Binding a surface where greasy and charged side chains sit close together is a problem of covering the first kind without stranding the second. The site considered here, on a SLAP domain-containing protein from Pseudalkalibacillus, spans helices bearing W11, K13 and D19 and strands bearing R43, L53 and M55.

The target sequence was: MADRLIFEPSWEKAIAKQDRKAIEQLHKASPLQKGKLTWTPIRAAMNHQGSLLAMVLIQNGKEETFRAEGIFLDYYENKRGKVASFRFYVPQVVVPPNSSMPWTFVFPKISLHQRPSLVQWEIQLSKYSYD

The binder, a nanobody, started as: QVQLVETGGGLVQPGGSLRLSCAASGFISFLFFMGWARQVPGKGLEWVSYIYGDGDAYYQDSVKGRFTISRDNAKSTVYLQMNSLKPEDTAVYYCATGLGGQPDIDLFGSWGQGTQVTVSS

A model of the two together, with the target as the first chain:
């Protein structure tokens, strides 16, 4: 079944044509991995309160719908290890099988083990997540 | 990465007008929406106005009808025309861009240095 790129409704309204094209290009360059849920990095930044923003393309190669309800995400940086871990309840994130969806996760300042470098980073579903 | 530079602030009498500009430069990818926030003395940051990629504009109730946001895509610039200014509009005004689909202050990952607007007799 073909890999679908899905935008949550508020993202559909917010995204400029240039940015949509950039995400479409990333999606084409990032094939689904059958049987896996993967988190392709797009961009990271810090907000004014010191929280970490991590924008990823959530790619669901599994046969069941992924729901971001009570999941633990770990943020890693090369040569630094795990920089942040946090539990998310984001009911807007519903990713059907064979689908990809961009989303920005906010790791609160208190969840940061050290100041992020924002370079060579990745997100992983924590082993403590029950999904 | 992206740099945002605000201009156009100043001192103005009640009822006056100012036009703020915000020019974006550097690496300007993933600018989902652009907008203005303000830091009112003694309060936290609050949204003033934002404009989506499709051109739709939104305003805080207290500025609706008095402020107009617009953008010039060729210049990577957003503007805020502020008319009928009141003393309560006194604040540092920041240009910002969103890193995500919702205009939430927590989703802003790029900010300008701010420009002071003072409305006083």
């Amino acid at each position: 079944m073909a890999d679908r790129l899905i935008f949550e409704p508020s993202w559909e309204k917010a995204i400029a044509k240039q940015d949509r094209k950039a995400i479409e290009q990333l999606h084409k360059a990032s094939p689904l991995q059958k049987g896996k849920l993967t988190w392709t990095p797009i961009r990271a930044a810090m907000n004014h309160q010191g929280s970490l923003l991590a924008m990823v393309l959530i790619q669901n190669g599994k046969e069941e719908t992924f729901r971001a309800e009570g999941i633990f995400l770990d943020y890693y940086e090369n040569k630094r290890g795990k920089v942040a871990s946090f539990r998310f309840y984001v009911p807007q994130v519903v990713v059907p099988p064979n689908s990809s969806m961009p989303w920005t996760f906010v790791f609160p300042k208190i969840s940061l083990h050290q100041r992020p470098s924002l370079v060579q980073w990745e997100i992983q579903l924590s082993k403590y997540s029950y999904d | 990465q992206v740099q945002l530079v605000e201009t156009g602030g100043g001192l103005v009498q009640p009822g006056g007008s100012l036009r703020l500009s915000c020019a974006a430069s550097g690496f300007i990818s993933f600018l989902f929406f652009m907008g203005w926030a303000r830091q009112v003395p003694g309060k936290g940051l609050e949204w003033v106005s934002y404009i989506y990629g499709d051109g739709d504009a939104y305003y805080q109730d207290s500025v609706k009808g008095r402020f107009t946001i617009s953008r010039d895509n060729a210049k990577s610039t957003v503007y805020l025309q502020m008319n009928s200014l009141k003393p309560e509009d006194t604040a540092v005004y920041y240009c910002a861009t969103g890193l995500g689909g919702q205009p939430d202050i927590d989703l802003f990952g790029s900010w300008g240095q701010g420009t002071q607007v003072t409305v006083s007799s």

Residues are numbered sequentially along each chain, not by an antibody scheme, and belong to the binder unless marked as the target's. Every structure and binding effect below was computed; nothing was measured. Each round mutated the reference, meaning the best design up to that point.

The first round made F32Y in CDR1, where the phenylalanine lay against target W11, I15 and M55. With F32Y in place, the target was predicted to be engaged far worse than by the reference. No reliable bound arrangement emerged. The added hydroxyl probably found neither room nor a partner among those nonpolar side chains.

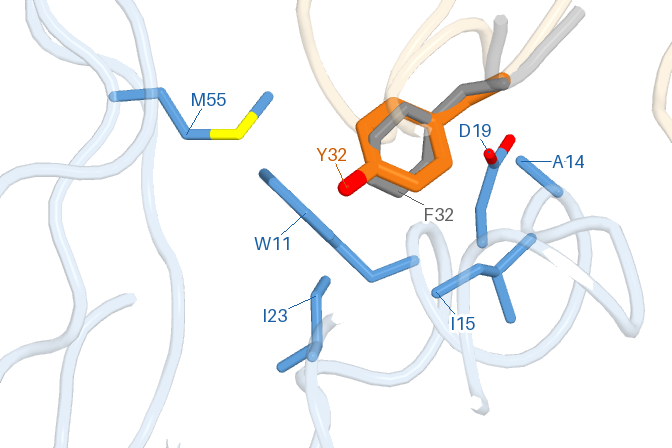
F32Y near target W11, I15 and M55, with the old side chain gray, the new one orange and target residues blue. Here and below, any dashes link polar atoms that lie close in one sampled model; a bond that most other predictions lack is treated as absent in the text.

D106Y, in CDR3, replaced an aspartate that made a backbone hydrogen bond with target N47. The predicted affinity stayed about where it was, and the reference was kept. Tyrosine retained that bond and reached target H48 and Q49, but S29 lost its bond to target R43 and L107 left target T104, so gains and losses may have cancelled.

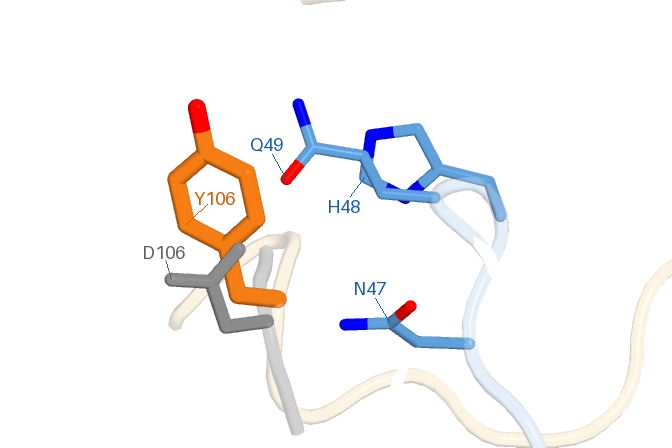
D106Y beside target N47, H48 and Q49.

G53L, in CDR2, changed a glycine whose backbone hydrogen-bonded to that of target A14. Predicted binding improved, and the variant became the reference. The leucine gave up the bond and rested on target A16, while D106 gained contact with target V106. Covering nonpolar surface plausibly outweighed the lost bond and some loosened CDR1 contacts.

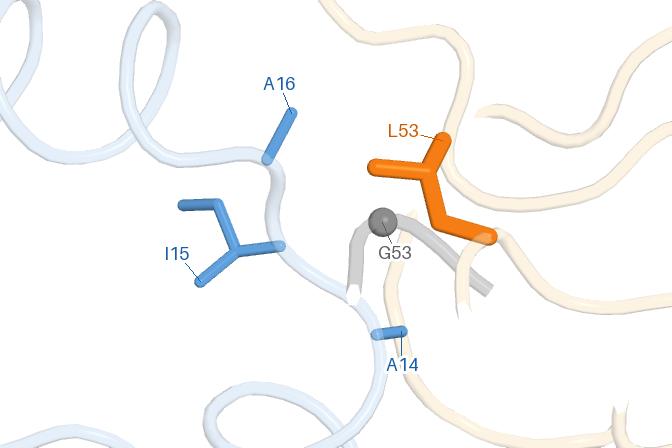
G53L with target A14, I15 and A16.

G100L altered a CDR3 glycine that grazed target W11, M55 and T104. Carrying it, the binder formed a far weaker predicted interaction than the reference did. The complex could not be modelled convincingly. Even beside hydrophobic neighbours, a leucine needs space, and this glycine may have marked a spot with none.

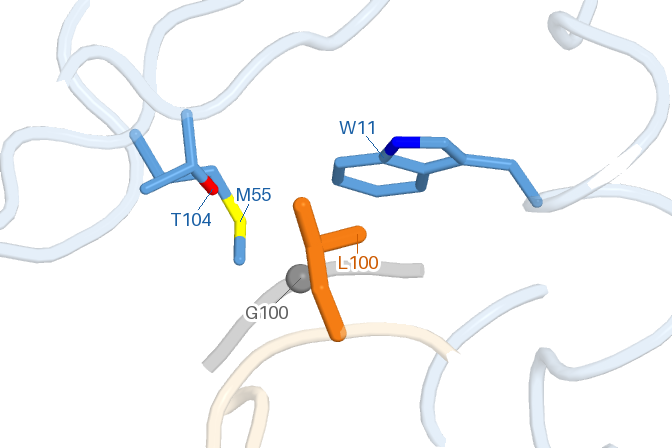
G100L near target W11, M55 and T104.

The next round combined F30Q+L107F+G109V. In CDR1, F30 lay against target D19, I23, I42 and M55; in CDR3, L107 touched target T104 and G109 skimmed target A45, M46, N47 and L53. Of the two designs, the reference was the better predicted binder. Q30 hydrogen-bonded to target R43 but abandoned the hydrophobic patch, F107 added target V106, and V109 only brushed target L53. Losing the ring at 30 was a plausible cost, though the mutations could not be separated.

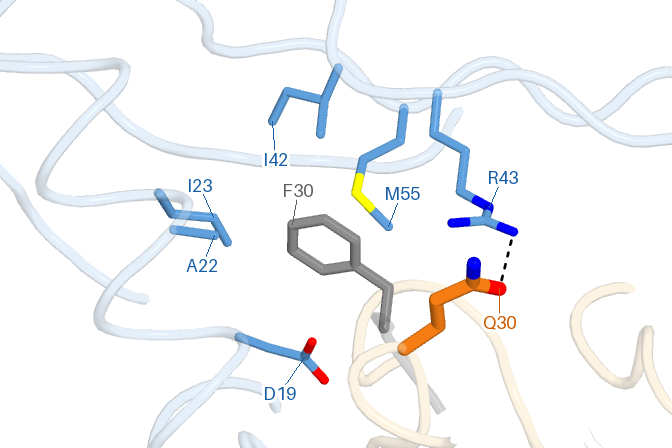
F30Q with target D19, I23, I42, R43 and M55.

L107P then changed only the leucine that touched target T104. The target was engaged far worse in the prediction than by the reference, and no trustworthy binding mode remained. Proline restricts the backbone and lacks an amide hydrogen, so it may have distorted CDR3.

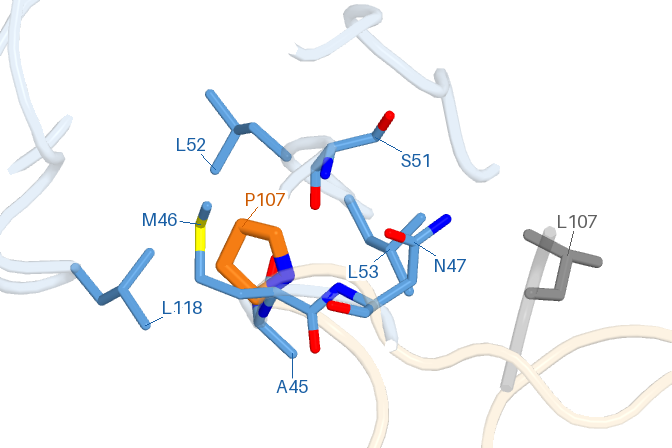
L107P, with the variant laid onto the earlier design's pose, near target A45, M46, N47 and L53.

I105R replaced a CDR3 isoleucine in faint contact with target H48. The computed affinity fell. Arginine found no lasting partner, and D106 lost target V106, although hydrogen bonds appeared elsewhere. The new charge apparently brought nothing to compensate for the isoleucine.

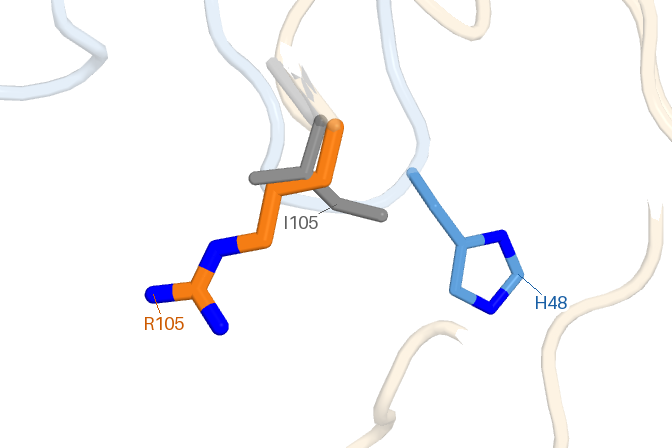
I105R beside target H48.

Q102G removed a CDR3 side chain from a position that hydrogen-bonded to target W11 and the backbone of target T104 and leaned on target W103. Predicted binding weakened. The glycine merely brushed target S10, and neighbouring G101 lost its bond to that serine. The glutamine's reach and amide group had probably helped anchor the loop.

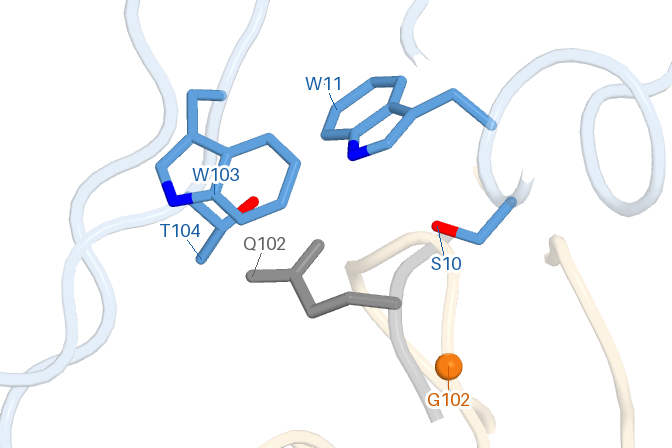
Q102G with target S10, W11, W103 and T104.

F30S changed just the phenylalanine that covered target I23, I42 and M55 and made a backbone bond with target D19. The binder's modelled interaction became weaker than that of the reference. Serine scarcely reached target D19 and R43. As with glutamine, a polar replacement left the greasy patch uncovered, suggesting that the ring mattered.

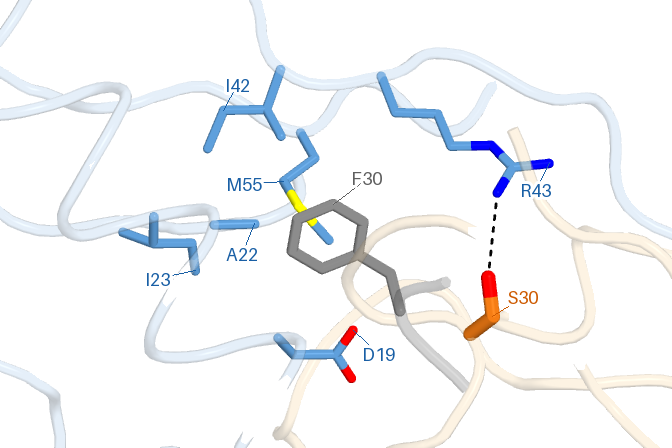
F30S with target D19, I23, I42, R43 and M55.

G109K replaced the glycine skimming target A45, M46, N47 and L53. Between the two, the reference was by far the better predicted binder. The variant had no dependable placement on the target, perhaps because a long, charged side chain could not fit so close to these largely nonpolar residues.

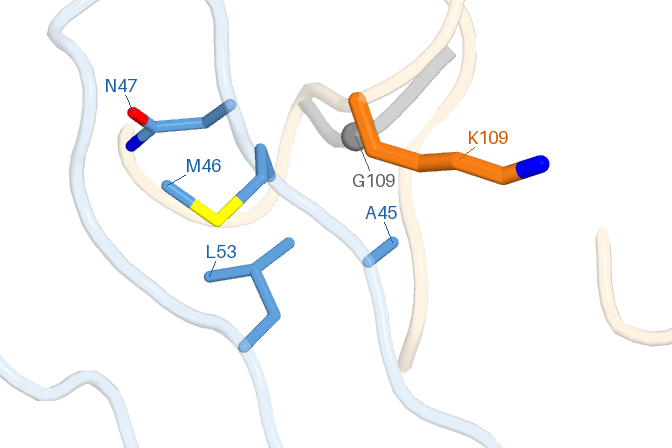
G109K near target A45, M46, N47 and L53.

G101Y changed the CDR3 glycine with a backbone hydrogen bond to target S10. With it in place, predicted engagement was far worse than for the reference, and the binder could not be positioned with confidence. The ring may have crowded the target helix, or the loop may have needed a backbone shape that favors glycine.

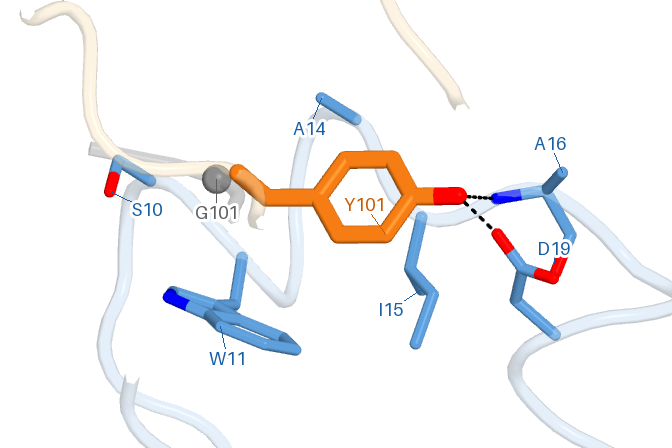
G101Y near target S10, W11, A14 and I15.

L31G+D106E+G109A came next. L31, in CDR1, grazed target D19; D106 bonded to target N47 and touched target V106; G109 skimmed target A45, M46, N47 and L53. The predicted affinity rose, and all three mutations entered the reference. E106 kept the aspartate's contacts, G31 and A109 touched the target only lightly, and F32 lost target M55. These contacts did not explain the gain, and no single mutation could be credited. Alanine at 109 was at least tolerated, unlike lysine.

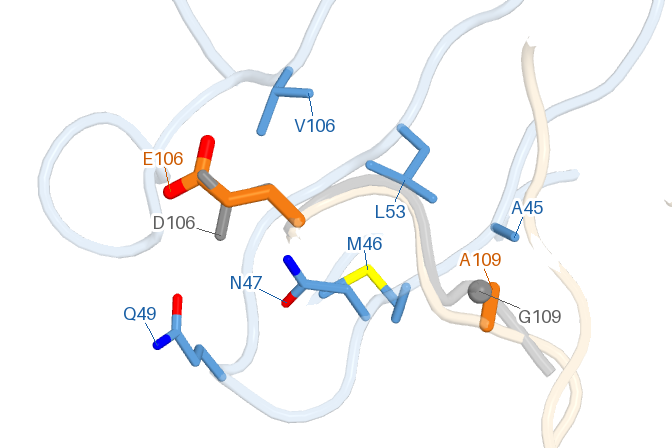
D106E+G109A with target A45, M46, N47, L53 and V106.

I28R changed a CDR1 isoleucine that just reached target D19. Computed binding weakened. Arginine only brushed target Q18 and D19 and formed no salt bridge. The contacts gave no clear cause, but a nearby opposite charge was evidently no guarantee of pairing.

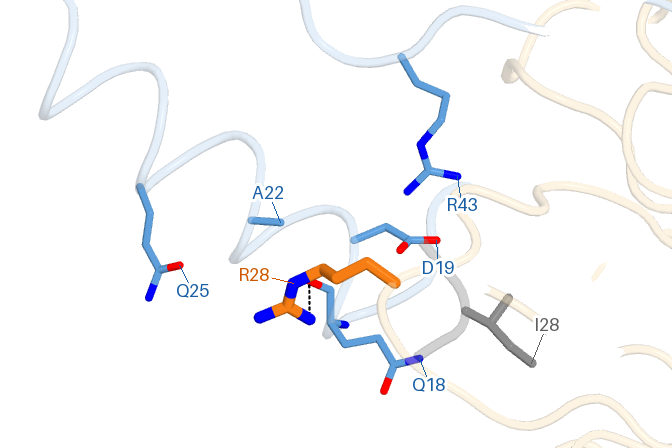
I28R, with the old binder laid onto the new pose, near target Q18, D19 and R43.

L107I swapped the leucine on target T104 for its isomer. Carrying it, the binder made a weaker predicted interaction than the reference. Isoleucine lay against target L53 instead of target T104. Its branch sits closer to the backbone, which may have steered equally greasy atoms to a less useful place.

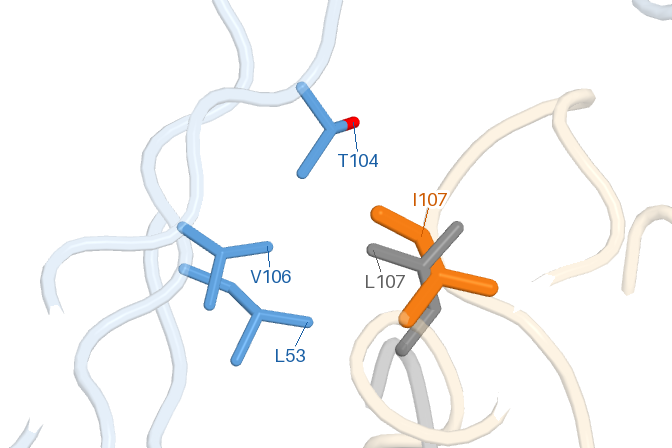
L107I with target L53, T104 and V106.

Another round combined S29T+F32L+E106D. S29, in CDR1, made a backbone bond with target R43, F32 rested on target W11, A14 and I15, and E106 contacted target N47 and V106. Of the two, the reference was predicted to bind far better. Yet all these contacts persisted, and T29 added a hydrogen bond to target R43. Leucine may have filled the space at 32 less well than a ring, but the contacts neither explained the drop nor singled out its source.

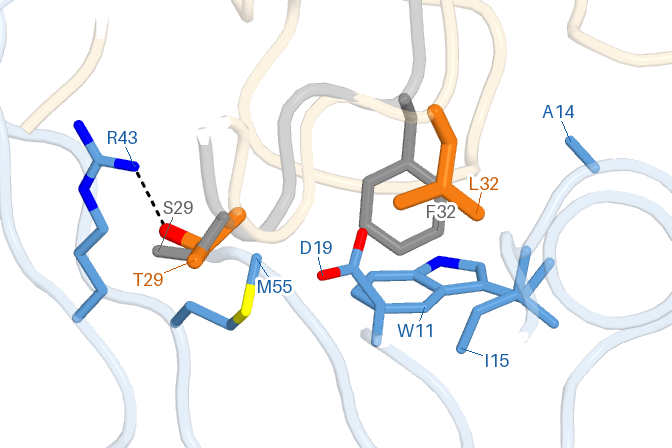
S29T+F32L with target W11, A14, I15 and R43.

F108W enlarged a CDR3 ring in slight contact with target N47 and H48. With it, the target was predicted to be engaged far better, and the variant became the reference. Tryptophan itself only grazed target M46, N47 and L53, but I105 settled against target H48, L107 against target V106 and Y52 against target K13. G101, Q102 and E106 lost some contacts. The benefit was probably indirect, with the larger ring reseating the loop.

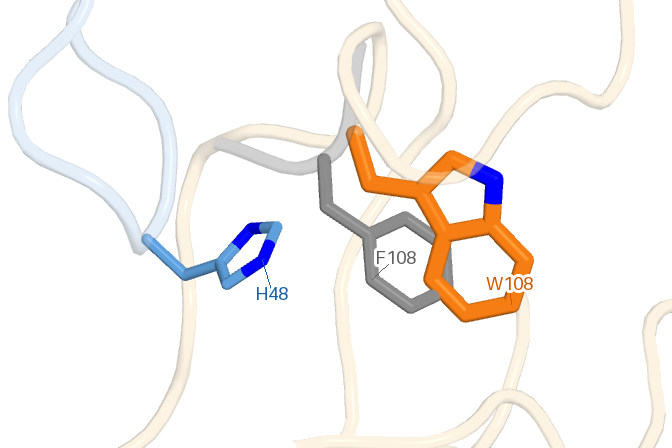
F108W beside target H48.

E106S shortened the residue that made a backbone bond with target N47. The modelled affinity fell. Serine kept the bond, so the contacts did not account for the loss. Charge alone seemed an incomplete explanation, since neutral tyrosine had earlier matched aspartate.

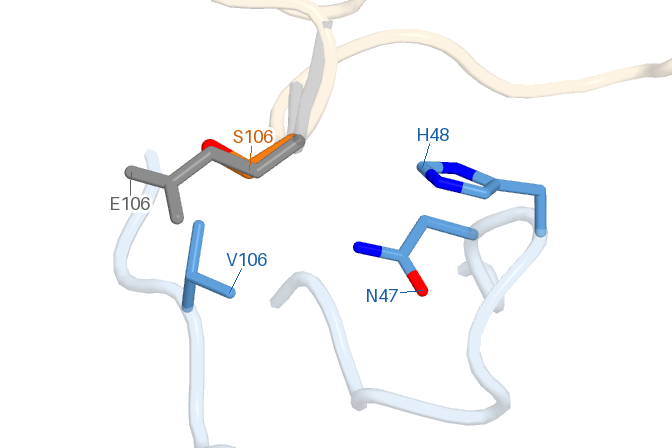
E106S with target N47, H48 and V106.

Y52H changed the CDR2 tyrosine lying on target K13 and A14. Predicted binding weakened sharply. Histidine still touched the lysine but lost the alanine, and both D54 and D56 lost their salt bridges to target K13. The tyrosine had probably helped hold that flexible lysine where the aspartates could reach it.

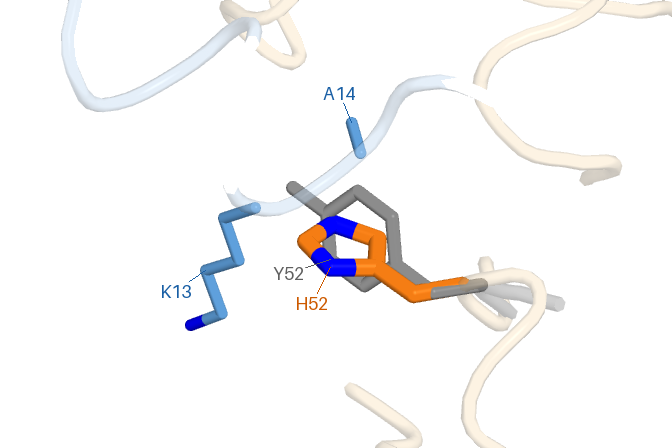
Y52H with target K13 and A14.

The best design overall carried L31G+G53L+D106E+F108W+G109A. It had a confidently modelled interface and was predicted to bind far better than the starting nanobody.

Its sequence was: QVQLVETGGGLVQPGGSLRLSCAASGFISFGFFMGWARQVPGKGLEWVSYIYLDGDAYYQDSVKGRFTISRDNAKSTVYLQMNSLKPEDTAVYYCATGLGGQPDIELWASWGQGTQVTVSS

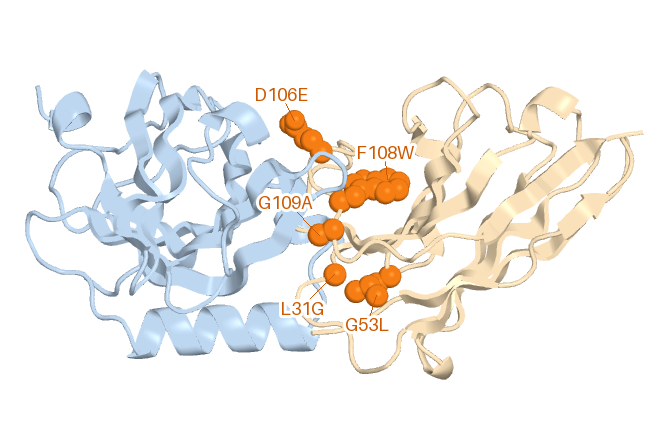
The whole final complex, with the target pale blue, the binder pale orange and side chains that differ from the start as orange spheres.

For this target, the predictions favor phenylalanine at binder position 30, over target I23, I42 and M55, and at 32, against target W11, A14 and I15. In CDR2 they favor leucine at 53 on target A16 and tyrosine at 52, with D54 and D56 pairing with target K13. In CDR3 they favor glutamine at 102 for hydrogen bonding, isoleucine at 105, leucine at 107 and tryptophan at 108, with glutamate at 106 preferred to serine. L99, lying on target R43, L53 and M55, also carried the modelled interface but was never varied.

The predictions argue against polar replacements at 30, a hydroxyl on the ring at 32, histidine at 52, bulk in place of G100 or G101, proline or isoleucine at 107, and long positive side chains at 28, 105 or 109, the last of which appears to suit something small.